The target is the nickel uptake substrate-specific transmembrane region from Grimontia, possibly one domain of it.

Target sequence (residues without a chain label): MKKTLATALLMLAASPVFAANTDITVVPVPGGAFVTVTQDGQPLEGTEVVTKPEIFGAKVTDDQGRAFFSASPQITQRVEFSVTDTDGHKVSQTRTIERRE

Starting antibody Fv (heavy chain HC and light chain LC, each numbered sequentially): VH: EVQLVQSGAEVKKPGESLKISCKGSGYTFTSSYIGWVRQMPGKGLEWMGIINPDSSRIRYSPSFQGQVTISADKSISTAYLQWSSLKASDTAMYYCARGLKKGSPNAFDIWGQGTMVTVSS VL: DIQMTQSPSTLSASVGDRVTITCRASQSILKFLAWYQQRPGKAPKLLIYKASTLQSGVPSRFSGSGSGTEFTLTISSLQPDDFATYYCQHYVHGSPPLTFGQGTKVEIK

This is the structural model for those sequences.
């Protein structure tokens, strides 16, 4: 169940719930991906981007909210890229990462 | 002046409950995270967890998940650390510390004075 | 999890010495590292954040450098108040929690 703030605001009333809007964007390339993380439209720096399967490892976003993954997997496979935002919520995007020729 | 003021030292017996406090002043309490740090006698610093006082969302260190409860009451600018059943191994100094909430995680820039908790038979 | 390892664990030095303490991360944390000083019986005090930025009110004899996995705290000329324990800490936000190094005790020679 969501924490008190989110739970208390499940009503149909017009009052908006102001939670951080964290987004992850994954642009695949052969053997890897460019990842961008934003929170409320601003780069989210210093944040670990993790992968599943873990073959790609983890990278920390830079001052522009970006991380680059280059693992050259043995097979084309789906990889989940995720961050845990400043409030502890996981945000993810899964992309197909092609093996590099 | 930005301060975190913690509740006073505690002497307890194993099995007793305890709730210690950390009151922030001189800044907008909900603009920062509050972290809790344990220091066992003669040992280093151990991060226990962090709370966003505005949302009440908490992240615990795996070592402390299920061992303590972190909470906050933003109406009185106070964060809490509590145990339902103390053990002798909980004897330690406990600090609260402020971490700013910018687009980047922040280091702990302001620390409370510490609360010594002694748990002995 | 990101492991933080400091070296040395203890060092002996005299007033006026240049002191260097290192901190290594098990994976890149870019520049998201802080250094703290803890004098005996006192709360920790932030010295440096973002690897090299001096916190307001900290004497200029303290400096930090490094990025990625290896970081250094330097005290250019040790003063009597600098005999303390120093901790590094990554503050990368993510799945693994914040962690501290095990500390470096700077003792009078």
């Amino acid at each position: 169940m969501k924490k008190t703030l989110a739970t208390a605001l499940l009503m149909l009333a017009a009052s908006p719930v102001f939670a951080a809007n964290t987004d992850i964007t994954v642009v695949p390339v052969p053997g890897g991906a460019f990842v961008t993380v934003t929170q409320d439209g601003q780069p989210l720096e210093g944040t670990e981007v993790v992968t599943k399967p873990e073959i790609f490892g983890a990278k920390v976003t830079d001052d522009q909210g970006r991380a680059f993954f280059s693992a050259s997997p043995q097979i084309t496979q789906r990889v989940e890229f995720s961050v845990t935002d400043t409030d502890g919520h996981k945000v993810s995007q899964t992309r197909t990462i092609e093996r590099r020729e | 002046e930005v301060q975190l003021v913690q509740s006073g030292a505690e002497v307890k017996k194993p099995g007793e409950s305890l709730k210690i406090s950390c009151k922030g002043s001189g800044y907008t309490f909900t603009s920062s995270y509050i972290g809790w740090v344990r220091q066992m006698p003669g040992k280093g610093l151990e991060w226990m967890g962090i709370i966003n006082p505005d949302s009440s969302r908490i992240r615990y260190s795996p070592s402390f998940q299920g061992q303590v409860t972190i909470s906050a009451d933003k109406s009185i600018s106070t964060a809490y650390l509590q145990w339902s059943s103390l053990k002798a191994s909980d004897t330690a100094m406990y600090y609260c510390a402020r971490g700013l909430k910018k687009g980047s995680p922040n280091a702990f820039d302001i620390w409370g004075q510490g609360t010594m908790v002694t748990v002995s038979s | 999890d990101i492991q933080m390892t400091q070296s040395p664990s203890t060092l002996s030095a005299s007033v006026g010495d240049r002191v260097t303490i290192t901190c290594r991360a098990s994976q890149s944390i870019l520049k998201f590292l802080a250094w703290y000083q803890q004098r005996p019986g006192k709360a920790p005090k932030l010295l440096i954040y973002k690897a090299s930025t001096l916190q307001s009110g900290v004497p200029s004899r303290f400096s930090g450098s490094g990025s990625g996995t290896e970081f250094t705290l330097t005290i250019s000329s040790l003063q009597p108040d600098d005999f303390a324990t120093y901790y590094c800490q990554h503050y990368v936000h993510g799945s693994p929690p914040l962690t501290f190094g095990q500390g470096t005790k700077v003792e009078i020679k």

All structures and binding effects here are computed predictions, not measurements.

## Mutant 1

Q: LC Phe32 rests against Glu45, Gly46 and Val60; LC Ser28 and Ile29 graze Val60. How do LC p.Ser28Asn, p.Ile29Val and p.Phe32Val affect predicted binding?

A: The mutant probably falls far below the starting design, which remains the running best. No reliable pose emerges, perhaps because valine cannot cover the ring's footprint.

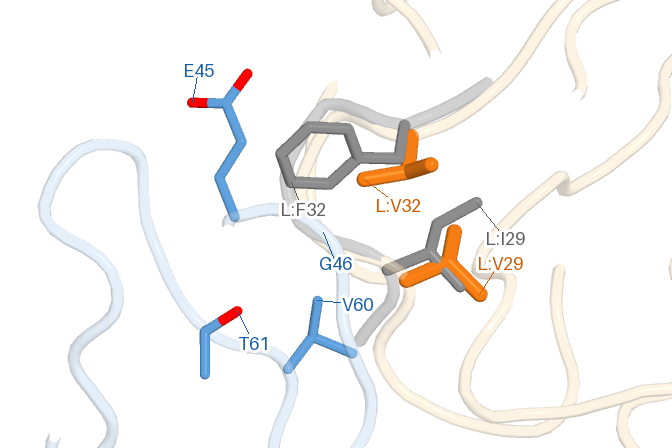
LC p.Phe32Val and p.Ile29Val overlaid on the earlier pose near Glu45, Gly46 and Val60, with old side chains gray, new ones orange and target residues blue. In every panel, a dashed line is a polar contact in that particular model; the text counts only contacts that most of the models share.

## Mutant 2

Q: HC Tyr33 hydrogen-bonds to Thr86, and LC Ser28 grazes Val60. After HC p.Tyr33Trp and LC p.Ser28Gly, is attachment predicted to improve?

A: No, it is about as before, and neither swap is kept. Tryptophan packs against Thr86 without the hydrogen bonds, suggesting they are dispensable.

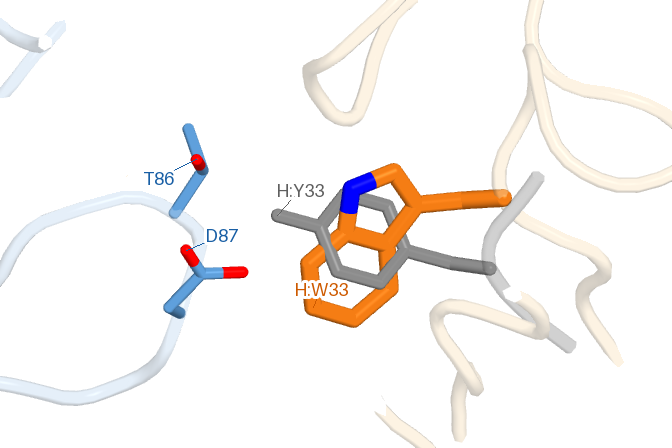
HC p.Tyr33Trp beside Thr86 and Asp87.

## Mutant 3

Q: HC Ser104 hydrogen-bonds to Glu45, LC Lys50 salt-bridges it, and LC Val92 meets Glu48 and Val60. What's the verdict on HC p.Ser104Tyr with LC p.Lys50His and p.Val92Phe?

A: Unfavourable, with far weaker predicted binding and no dependable pose. Histidine is mostly uncharged, so a poor partner for glutamate, and the two large rings may crowd the interface.

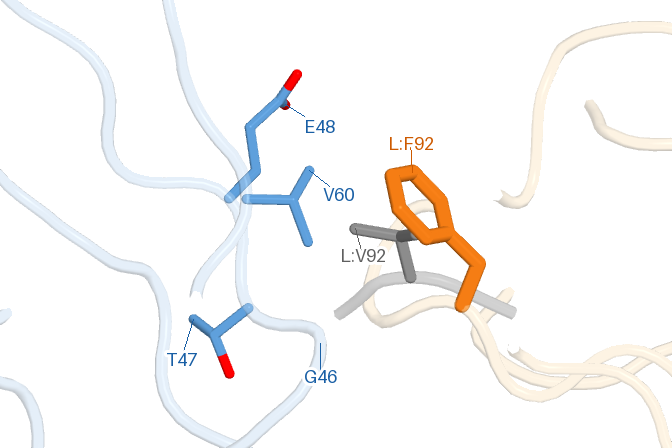
LC p.Val92Phe near Gly46, Glu48 and Val60.

## Mutant 4

Q: HC Gly103 brushes Glu45. LC His93 pairs backbones with Gly46 and Glu48 and contacts Asp85 and Thr86. Might HC p.Gly103Arg with LC p.His93Gln bind more poorly?

A: No; it should bind better, and becomes the running best. HC Arg103 reaches Gln42 and bonds backbone to backbone with Glu45. LC Gln93 keeps its backbone pairing and hydrogen-bonds to Thr47, while LC Lys31 gains a salt bridge to Glu45. Either longer side chain could be responsible.

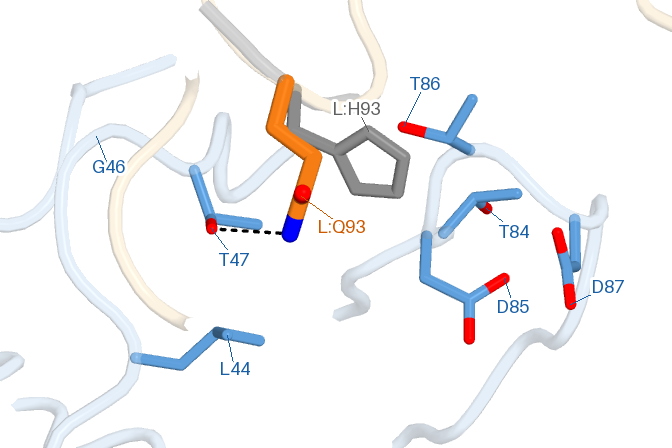
LC p.His93Gln among Gly46, Thr47, Asp85 and Thr86.

## Mutant 5

Q: HC Tyr33 touches Thr86, LC Leu30 covers Val60 and Asp62, and LC Phe32 spans Glu45, Gly46 and Val60. How does HC p.Tyr33Trp with LC p.Leu30Gly and p.Phe32Leu compare with the running best?

A: It probably underperforms badly, and has no trustworthy pose. The HC swap was tolerated earlier, pointing to lost hydrophobic cover over Val60.

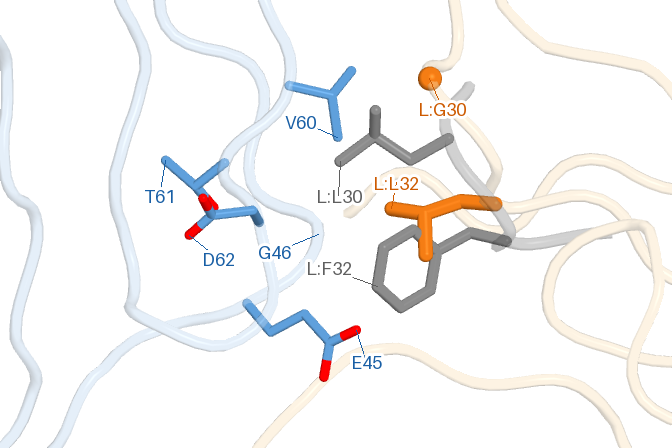
LC p.Phe32Leu and p.Leu30Gly near Glu45, Val60 and Asp62.

## Mutant 6

Q: HC Ser104 hydrogen-bonds to Glu45, and HC Pro105 lies against Gly46. Do HC p.Ser104Val and p.Pro105Asn improve predicted attachment?

A: No, it attaches less well in the model. Valine lacks the hydroxyl and only skims Glu45, while asparagine makes no lasting contact. Losing proline may also loosen the loop.

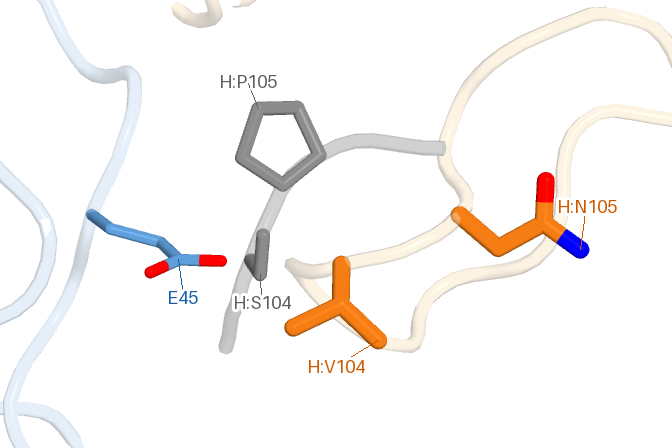
HC p.Pro105Asn and p.Ser104Val near Glu45, with the old binder overlaid on the new pose.

## Mutant 7

Q: LC Leu30 covers Val60 and Asp62; LC Gly94 brushes Glu48 and Thr84. What's the verdict on LC p.Leu30Val and p.Gly94Asn?

A: Unfavourable, with weaker binding predicted. Valine keeps both contacts and asparagine bonds to the Thr84 backbone, but links to Glu45, Asp85 and Asp87 disappear elsewhere. A new hydrogen bond need not mean a better fit.

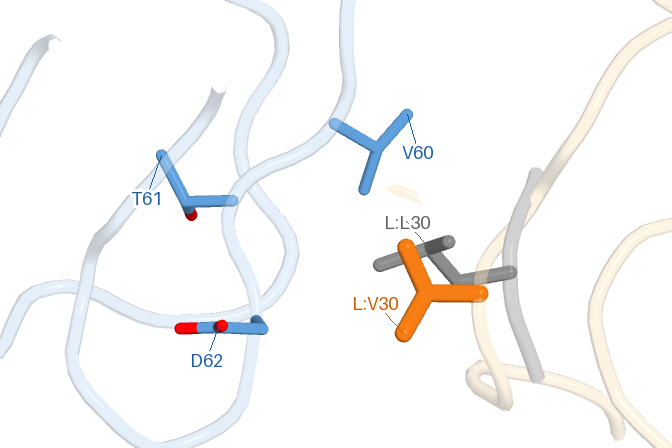
LC p.Leu30Val beside Val60 and Asp62.

## Mutant 8

Q: HC Arg57 leans on Asp87, while LC Leu30 and Phe32 flank Val60. Might HC p.Arg57Glu with LC p.Leu30Phe and p.Phe32His bind more poorly?

A: Yes, far poorer binding is expected, with no credible pose. Glutamate could repel Asp87, and the LC swaps could spoil the fit around Val60.

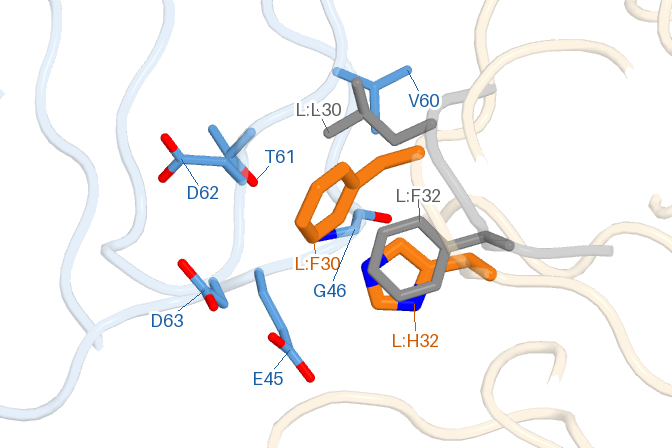
LC p.Phe32His and p.Leu30Phe near Glu45, Val60 and Asp62.

## Mutant 9

Q: HC Arg57 contacts Asp87, and HC Pro105 contacts Gly46. How do HC p.Arg57Asp and p.Pro105Gly affect the running best?

A: The mutant probably underperforms it. Aspartate hydrogen-bonds to His89 but sits near the like-charged Asp87. Glycine leaves Gly46, and two bonds to Glu45 vanish. Repulsion and a floppier loop are both plausible causes.

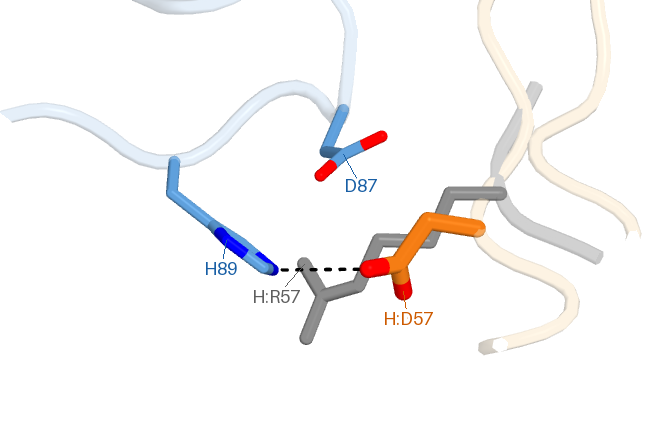
HC p.Arg57Asp beside Asp87 and His89.

## Mutant 10

Q: HC Lys102 has no stable contact; LC Phe32 spans Glu45, Gly46 and Val60. After HC p.Lys102Arg and LC p.Phe32Tyr, is attachment predicted to improve?

A: Yes, it attaches better in the model, and both swaps carry forward. Tyrosine preserves the ring's packing and adds a hydrogen bond to Glu45, although LC Lys31 loses its salt bridge there. HC Arg102 makes no lasting contact, so the hydroxyl is the likelier contributor.

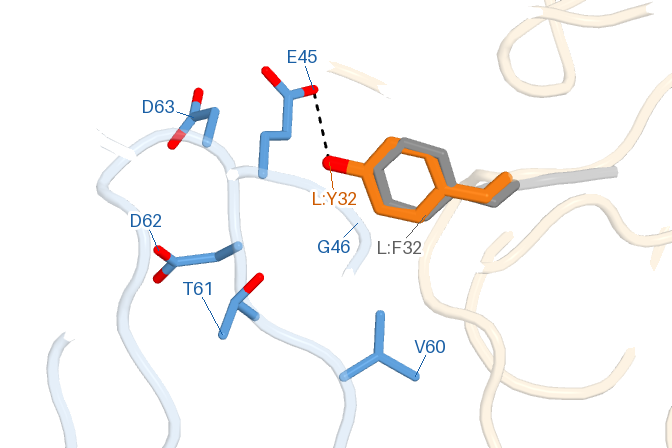
LC p.Phe32Tyr beside Glu45, Gly46 and Val60.

## Mutant 11

Q: HC Tyr33 touches Thr86, HC Ser55 grazes Asp87, and LC Leu30 covers Val60 and Asp62. What's the verdict on HC p.Tyr33Ile and p.Ser55Ala with LC p.Leu30Ile?

A: Unfavourable, with far weaker predicted binding. LC Ile30 keeps its contacts, but both HC positions let go, and LC Gln27 loses its bond to Glu48. Isoleucine at HC 33 may be the wrong shape to reach Thr86.

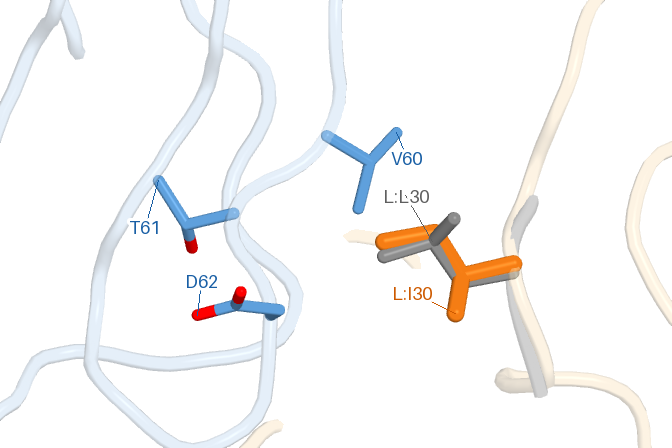
LC p.Leu30Ile beside Val60 and Asp62.

## Mutant 12

Q: HC Arg103 now lies along Gln39, Gln42 and Leu44 and bonds to Glu45; LC Tyr32 spans Glu45, Gly46 and Val60. Might HC p.Arg103Asn with LC p.Tyr32Pro bind more poorly?

A: Yes, poorer binding is expected. The shorter asparagine only skims the target, and proline retains just Gly46. A new salt bridge from HC Arg102 to Asp40 apparently cannot compensate.

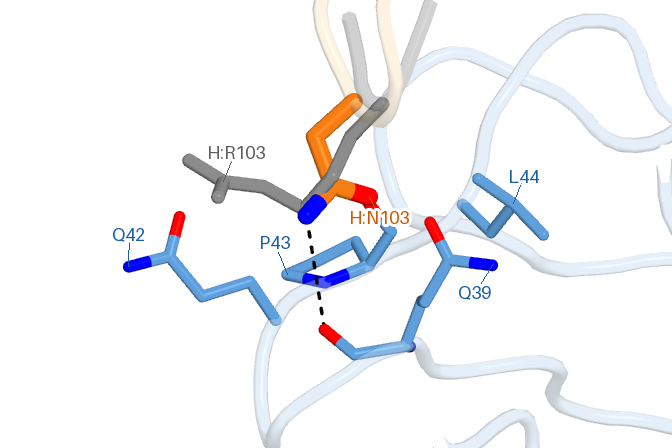
HC p.Arg103Asn near Gln39, Gln42 and Leu44.

## Mutant 13

Q: HC Arg59 grazes the stretch around Thr86. LC Val92 meets Thr47, Glu48 and Val60, and LC Gln93 links Glu45 through Glu48 with Thr86. How does HC p.Arg59Asn with LC p.Val92Gln and p.Gln93Asn compare with the running best?

A: It probably does far worse, and no convincing pose is found. Polar glutamine may suit Val60 poorly, and LC Asn93 may be too short to link both stretches.

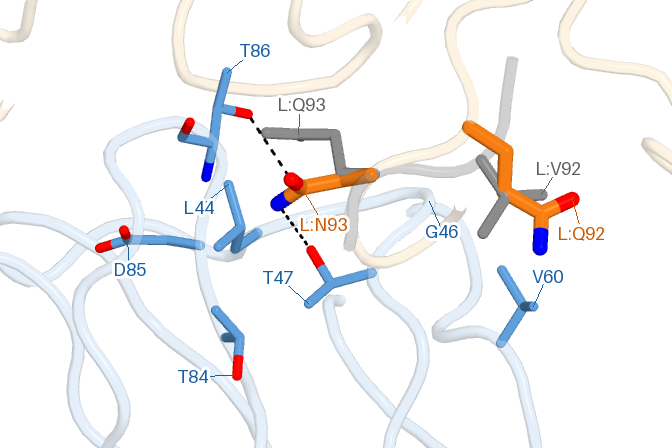
LC p.Gln93Asn and p.Val92Gln near Thr47, Val60 and Thr86.

## Mutant 14

Q: HC Arg57 contacts Asp87 and His89; LC Tyr91 and Pro96 have no stable contacts. Does HC p.Arg57Asn with LC p.Tyr91Thr and p.Pro96Tyr improve predicted attachment?

A: Yes, it should attach better, and becomes the running best. HC Asn57 only brushes Gly88, LC Thr91 grazes Gly46, and LC Tyr96 stays clear. LC Gln93 gains a bond to the Thr84 backbone, but bonds to Asp87 and Glu48 go elsewhere. The contacts do not explain the gain.

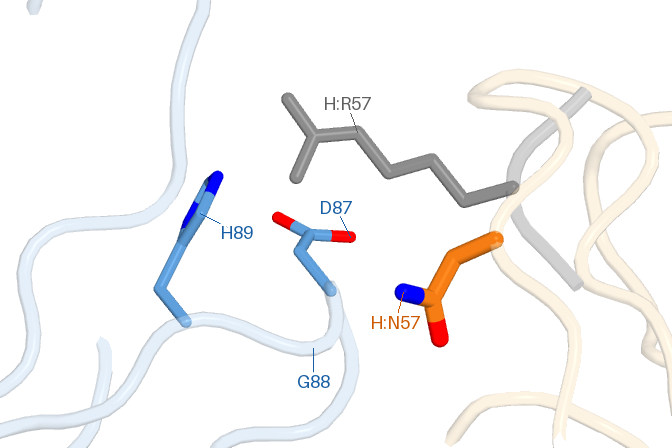
HC p.Arg57Asn near Asp87, Gly88 and His89.

## Mutant 15

Q: HC Ser32, HC Ile58 and LC Leu33 make no lasting target contact. What's the verdict on HC p.Ser32Tyr and p.Ile58Thr with LC p.Leu33Val?

A: Neutral. Predicted binding is about unchanged, and the running best stands. The new residues also stay clear. Gains at Thr86 and Gln39 may offset the packing that HC Arg103 loses.

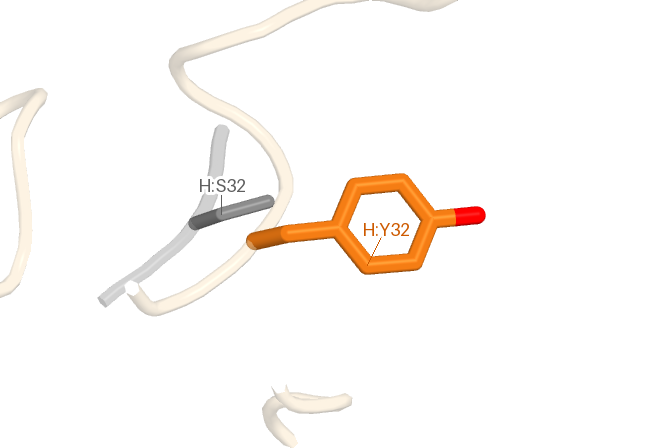
HC p.Ser32Tyr, with no target residue close enough to draw.

## Mutant 16

Q: HC Tyr33 now hydrogen-bonds to the Thr86 backbone; HC Ser32 and Gly99 have no stable contacts. Might HC p.Ser32Tyr, p.Tyr33Leu and p.Gly99Ala bind more poorly?

A: No; the mutant should bind better, and all three swaps are kept. Only the leucine makes steady contact, against Thr86. HC Asn52 gains bonds to Thr86 and Asp87, and HC Ser55 meets Asp87, while HC Arg103 loses contacts. Leucine may let this target loop settle closer, though no swap is tested alone.

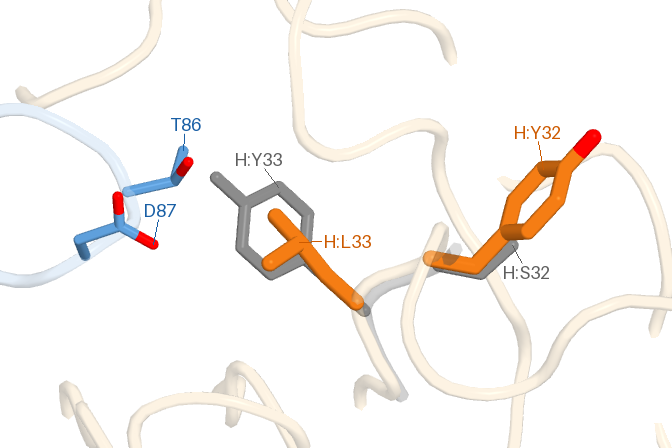
HC p.Tyr33Leu and p.Ser32Tyr near Thr86 and Asp87.

## What the target wants

Mutant 16 is the overall best, with a confidently modelled interface and far better predicted binding than the start: VH: EVQLVQSGAEVKKPGESLKISCKGSGYTFTSYLIGWVRQMPGKGLEWMGIINPDSSNIRYSPSFQGQVTISADKSISTAYLQWSSLKASDTAMYYCARALKRRSPNAFDIWGQGTMVTVSS VL: DIQMTQSPSTLSASVGDRVTITCRASQSILKYLAWYQQRPGKAPKLLIYKASTLQSGVPSRFSGSGSGTEFTLTISSLQPDDFATYYCQHTVQGSYPLTFGQGTKVEIK

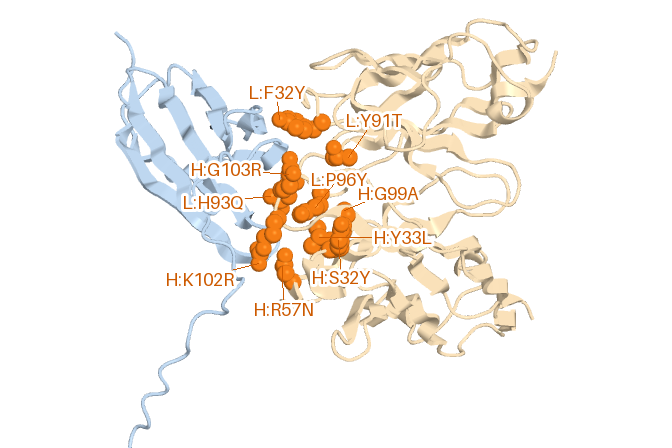
The final complex, with the target pale blue, the binder pale orange and side chains changed from the start as orange spheres.

The predictions favor hydrophobic cover over Val60, from LC Leu30, Val92 and Tyr32, whose hydroxyl also bonds to Glu45. LC Gln93 pairs with the Gly46 and Glu48 backbone and reaches across to Thr84 and Thr86.

The acidic surface suits positive or hydrogen-bonding partners: LC Lys50 for Glu45, LC Ser95 for Glu48, LC Lys31 for Asp63 and, in the final model, HC Arg102 for Asp87. Around Thr86 and Asp87, the predictions favor leucine's packing at HC 33 and small, neutral polar side chains at HC 52, 55 and 57.

They disfavor acids at HC 57, giving up phenylalanine or tyrosine at LC 32, and replacing LC Leu30, LC Val92, HC Ser104 or HC Pro105. Every mutant combines swaps, so these individual preferences remain inferences.